# Minibinder variants against a DUF2173 family protein

Target, a DUF2173 family protein: MSISEKLDRLMRLKGAIAAGHFTADGKLVEYKGPLTKELAEMVAKMCAANSLMGTIEAESFTKISGMKWTPFLGWAVAAGEYAVCVMGNYGVFVKLSEADFNEIFKVLGEVSK

Starting binder: MEIDIVLDDDDLDSLEAAAKAYSKAVEKVKEASGGKPYIVQLFITDDGEPFISAPGIKIRVRRR

In silico complex, binder last:
Amino acid sequence: MSISEKLDRLMRLKGAIAAGHFTADGKLVEYKGPLTKELAEMVAKMCAANSLMGTIEAESFTKISGMKWTPFLGWAVAAGEYAVCVMGNYGVFVKLSEADFNEIFKVLGEVSK
Amino acid sequence: MEIDIVLDDDDLDSLEAAAKAYSKAVEKVKEASGGKPYIVQLFITDDGEPFISAPGIKIRVRRR
């Protein structure tokens, strides 16, 4: 499945506003939705940074606690009327009132493989 | 403030548990915010309990 086809699947999620693919170091690869490229690039940096932080936290907590927190699979943030959900360097922005997080994470898990 | 989230289903894998807990947490935090700015964060790990946080709110997730 191409990146474009993966982003199309994410855009079909209820409430989806935008979807993107980025590198682990925050470079925007491709996106869909009514965002300027400049905004999409800024979002890619933020998403990659947050994913790195989650990965480091999961590893650190595993070492400190002796419990298994790894691997880090992804994250979401809900604020105001929107949420952003990320797995495997794919992200989707959704309208919170329409979001079905079970479907969102299922599709993110599928496309991020 | 404290929010207590109970997951009753036995068959949930880690991702399903995270999604369900997060949906409940977001609704409760949004209601508690009273229309003011809020943020609810979720970190998803394999086999671990979902980690959910919001500023100034203690959120606990329990499974039966």

Every structure and every effect on binding described here is computed by a predictive model, and none is measured.

## Variant 1: D46L

Problem: The starting binder is the first baseline. Its loop residue D46 touches target P71 and L73, with a backbone hydrogen bond to P71. Does D46L improve predicted binding?

Solution: No, it's roughly neutral, and D46 stays. Leucine makes the same contacts, which suggests they do not depend on aspartate's charge.

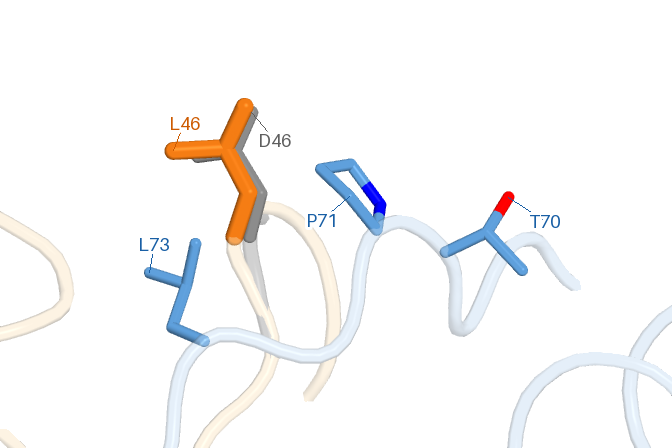
D46L beside target T70, P71 and L73, with the old side chain gray, the new one orange and target residues blue. These views use one predicted model apiece and draw its polar contacts as dashes; the text follows the consensus of the predictions, so the two can differ.

## Variant 2: Y22F

Problem: Y22, in the binder's first helix, rests against target A76 and F101 and hydrogen-bonds to the backbone of A78. Is the binder predicted to bind better with Y22F?

Solution: Yes, better, and Y22F joins the baseline. Phenylalanine gives up the hydrogen bond but contacts target A76, V77, A78 and F101. This nonpolar patch probably suits a ring with no hydroxyl to bury.

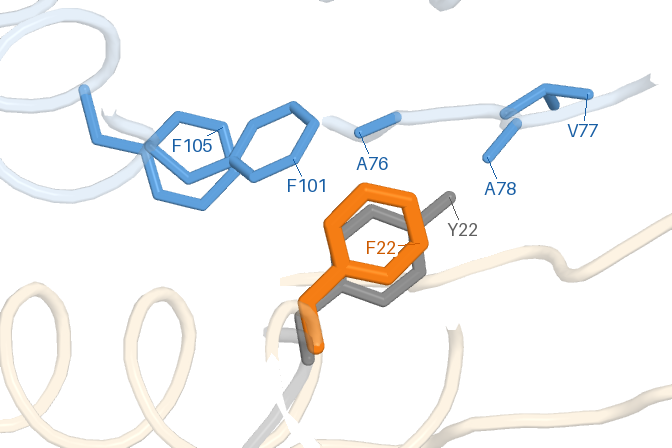
Y22F with target A76, V77, A78, F101 and F105.

## Variant 3: I39V

Problem: I39, in the binder's second strand, leans on target V77. Is modelled binding worse after I39V than in the baseline?

Solution: No, it's about the same, so I39 remains. The shorter valine only grazes target V77, A78 and A79, so close packing here seems to matter little.

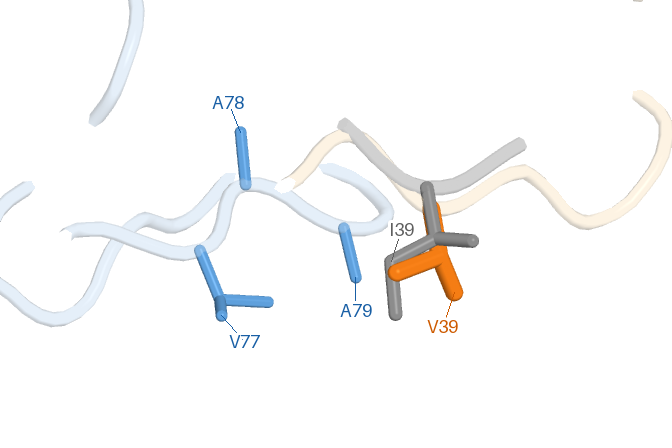
I39V with target V77, A78 and A79.

## Variant 4: A19K

Problem: Binder helix residue A19 nestles against target F101, N102 and F105. Is predicted binding lost with A19K?

Solution: Yes, it declines sharply, and A19 is kept. The model cannot place this variant reliably. A long, charged lysine probably does not fit where a methyl group meets aromatic rings.

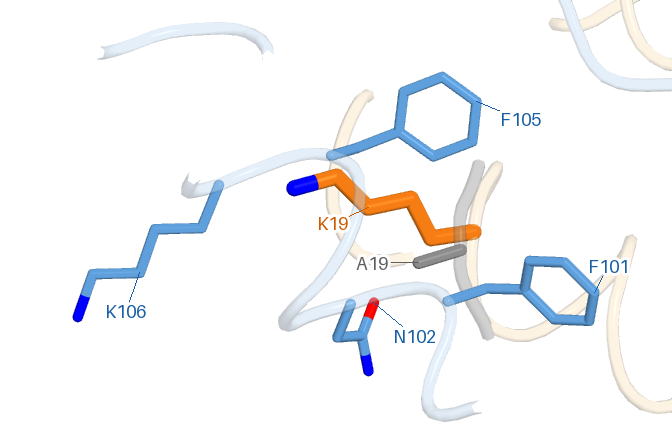
A19K with target F101, N102, F105 and K106.

## Variant 5: I44S

Problem: Binder strand residue I44 makes backbone hydrogen bonds with target L73 and G74, and lies against both and F105. Does I44S hurt predicted binding?

Solution: Yes, it hurts badly, and I44 stays. No dependable bound arrangement emerges. Small, polar serine likely removes hydrophobic packing that supports the strand pairing.

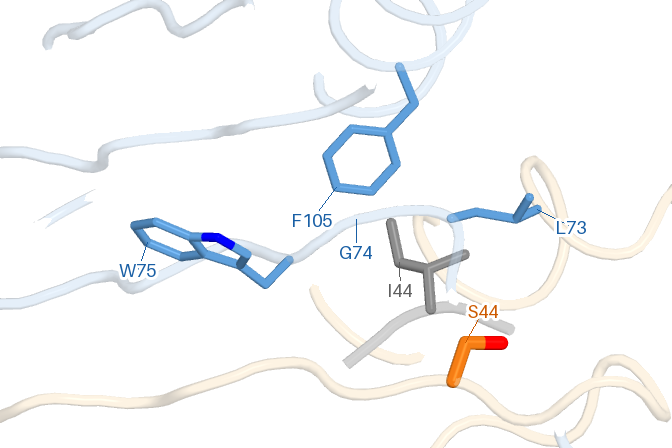
I44S laid onto the earlier design's pose, with target L73, G74, W75 and F105.

## Variant 6: E16I

Problem: Binder helix residue E16 just brushes target N102. Say whether E16I hurts or helps computed binding.

Solution: It hurts, so the swap is dropped. Isoleucine brushes N102 just as lightly, and the contacts do not explain the decline.

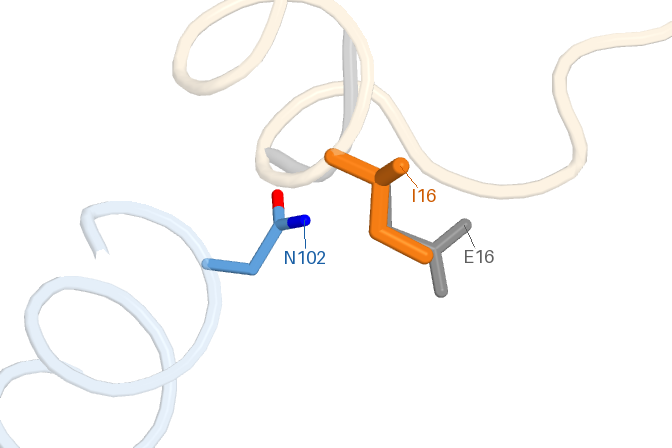
E16I with target N102.

## Variant 7: F22N

Problem: The baseline's helix residue F22 covers target A76, V77, A78 and F101. Does F22N improve predicted binding?

Solution: No, it makes it far worse, and F22 remains. The binder's placement becomes uncertain. Asparagine is presumably too small and polar for a patch that either aromatic ring can fill.

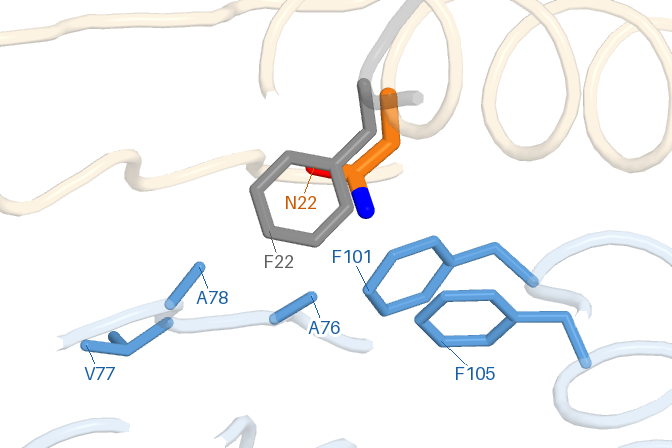
F22N with target A76, V77, A78, F101 and F105.

## Variant 8: I44W

Problem: Binder strand residue I44 sits against target L73, G74 and F105. Is the binder expected to bind better with I44W?

Solution: No, worse, and I44 is retained. Tryptophan keeps those contacts and the backbone bonds while adding target W75 and M87. Binder F43 also gains contact with target N50, and binder T45 with target P71. More contact need not mean a better fit: the bulky ring may strain the pairing.

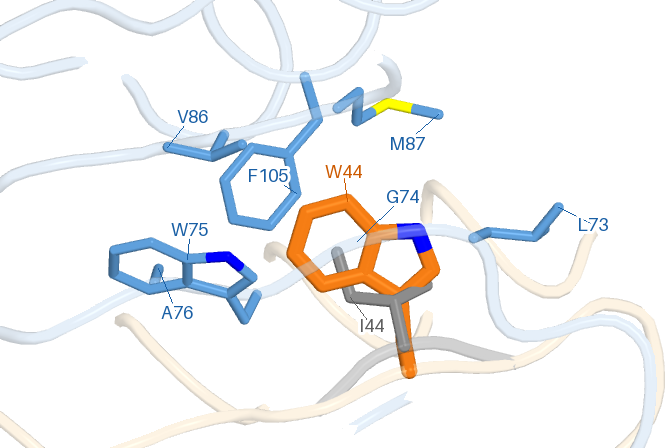
I44W with target L73, G74, W75, M87 and F105 among its neighbours.

## Variant 9: K20S

Problem: Binder helix residue K20 has no consistent contact with the target. Is modelled binding worse after K20S than in the baseline?

Solution: No, it's about the same, and K20 stays. Serine does not engage the target either, which probably explains the tolerance.

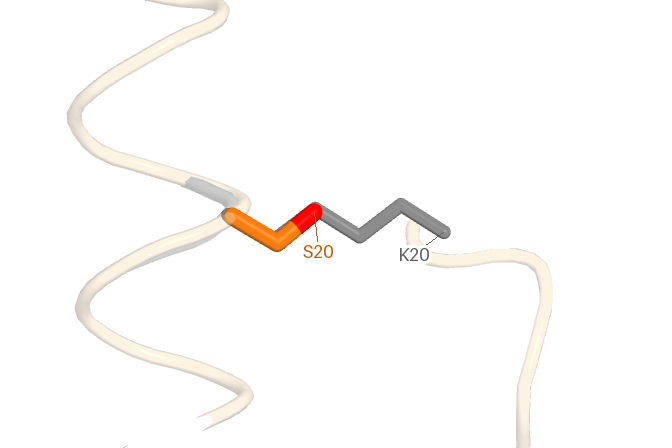
K20S, with no target residue near enough to draw.

## Variant 10: F43Y

Problem: Binder strand residue F43 lies against target G54, F72 and W75. Is predicted binding lost with F43Y?

Solution: No, it's preserved, and the baseline keeps F43. Tyrosine still meets target F72 and W75 but trades the G54 contact for a hydrogen bond to N50. The gain and loss may cancel.

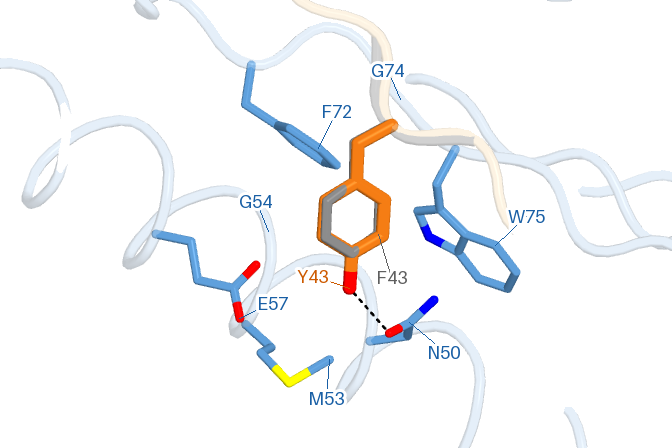
F43Y with nearby target residues including N50, G54, F72 and W75.

## Variant 11: S14M

Problem: Binder helix residue S14 scarcely reaches target L73. Does S14M hurt computed binding?

Solution: Yes, it hurts, so S14 stays. Methionine makes fuller contact with L73, which leaves the decline unexplained.

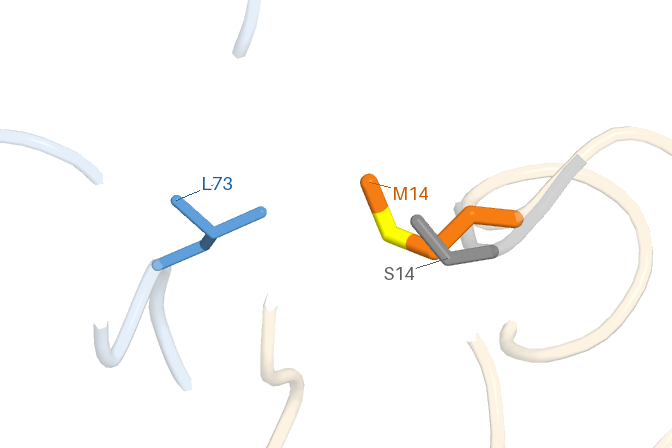
S14M with target L73.

## Variant 12: Q41R

Problem: Binder strand residue Q41 rests on target V77. Say whether Q41R hurts or helps predicted binding.

Solution: Neither, and Q41 remains. Arginine also rests on V77, perhaps because both side chains offer a nonpolar stem beneath a polar tip.

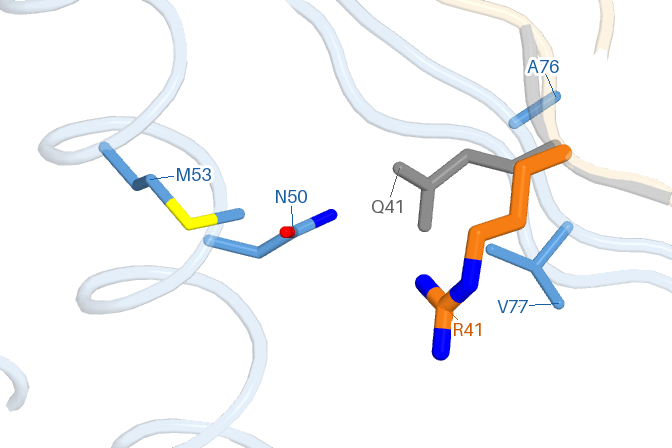
Q41R with target N50, M53, A76 and V77.

## Variant 13: V40Y

Problem: Binder strand residue V40 hydrogen-bonds with target A78, backbone to backbone. Does V40Y improve modelled binding?

Solution: No, it makes it much worse, and V40 is kept. The model finds no convincing complex. Tyrosine has the same backbone groups, so its bulk is the likely obstacle to pairing.

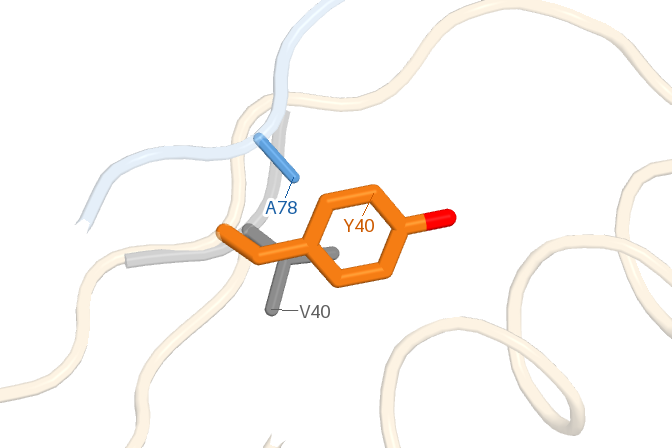
V40Y with target A78.

## Variant 14: I44L

Problem: Binder I44 pairs with target L73 and G74 and also touches F105. Is the binder predicted to bind better with I44L?

Solution: No, about the same, so I44 stays. Leucine keeps the backbone bonds and the G74 contact, while its other packing shifts from target L73 and F105 to M87. Alongside serine and tryptophan, this suggests a preference for a medium-sized hydrophobic residue.

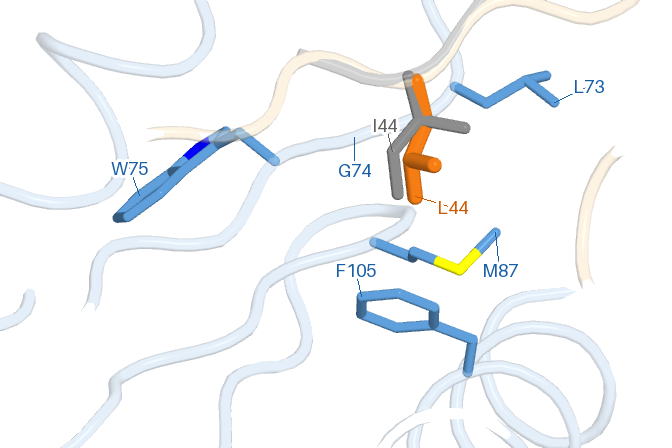
I44L with target L73, G74, W75, M87 and F105.

## Variant 15: D47N

Problem: Binder loop residue D47 makes glancing contact with target K68. Is predicted binding worse after D47N than in the baseline?

Solution: No, it's better, and D47N is carried forward. Asparagine hydrogen-bonds to the backbone of K68. Its amide can donate a hydrogen bond where charged aspartate cannot, which may explain the gain.

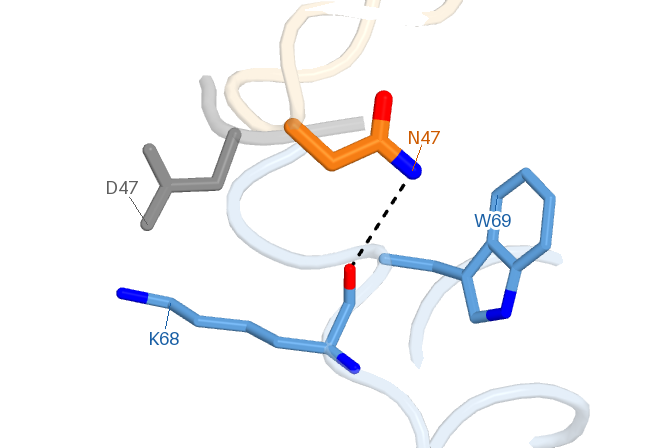
D47N with target K68 and W69.

## Variant 16: T45M

Problem: Binder strand residue T45 touches target W69. Is predicted binding lost with T45M?

Solution: No, it's gained, and T45M enters the baseline. Methionine also touches W69, so the contacts alone give no reason. Its longer, nonpolar side chain may fit the ring more snugly.

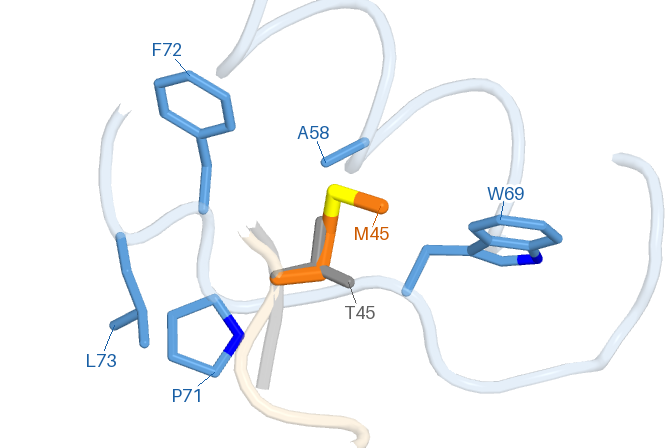
T45M with target A58, W69, P71, F72 and L73.

## The design with Y22F, D47N and T45M

The best design overall carries these three swaps and is predicted to bind far better than the start, with a confidently modelled interface.

Final binder: MEIDIVLDDDDLDSLEAAAKAFSKAVEKVKEASGGKPYIVQLFIMDNGEPFISAPGIKIRVRRR

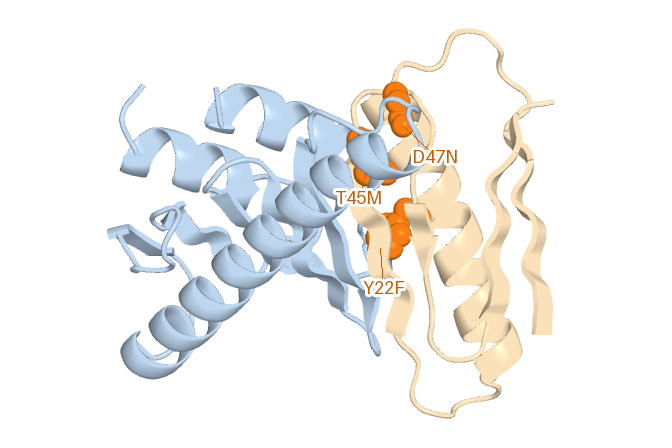
The final complex, with the target pale blue, the binder pale orange and the side chains changed by Y22F, T45M and D47N as orange spheres.

## What this target wants from a binder

The predictions favor a strand that pairs with the target's backbone: binder V40 with target A78, binder L42 with target A76, and binder I44 with target L73 and G74. Along this stretch of the binder they favor compact valine at 40, isoleucine or leucine at 44, methionine at 45 and asparagine at loop position 47. Phenylalanine and tyrosine serve about equally at 43.

The binder's helix covers the nonpolar surface around target F101 and F105, where the predictions favor small alanine at binder position 19 and phenylalanine at 22. Binder positions 20, 39, 41 and 46 tolerate the swaps tried.

The largest predicted losses argue against lysine at binder position 19, tyrosine at 40, and small polar residues at 22 or 44. Tryptophan at 44, methionine at 14 and isoleucine at 16 are also disfavored, so extra hydrophobic bulk is no guarantee of better modelled binding.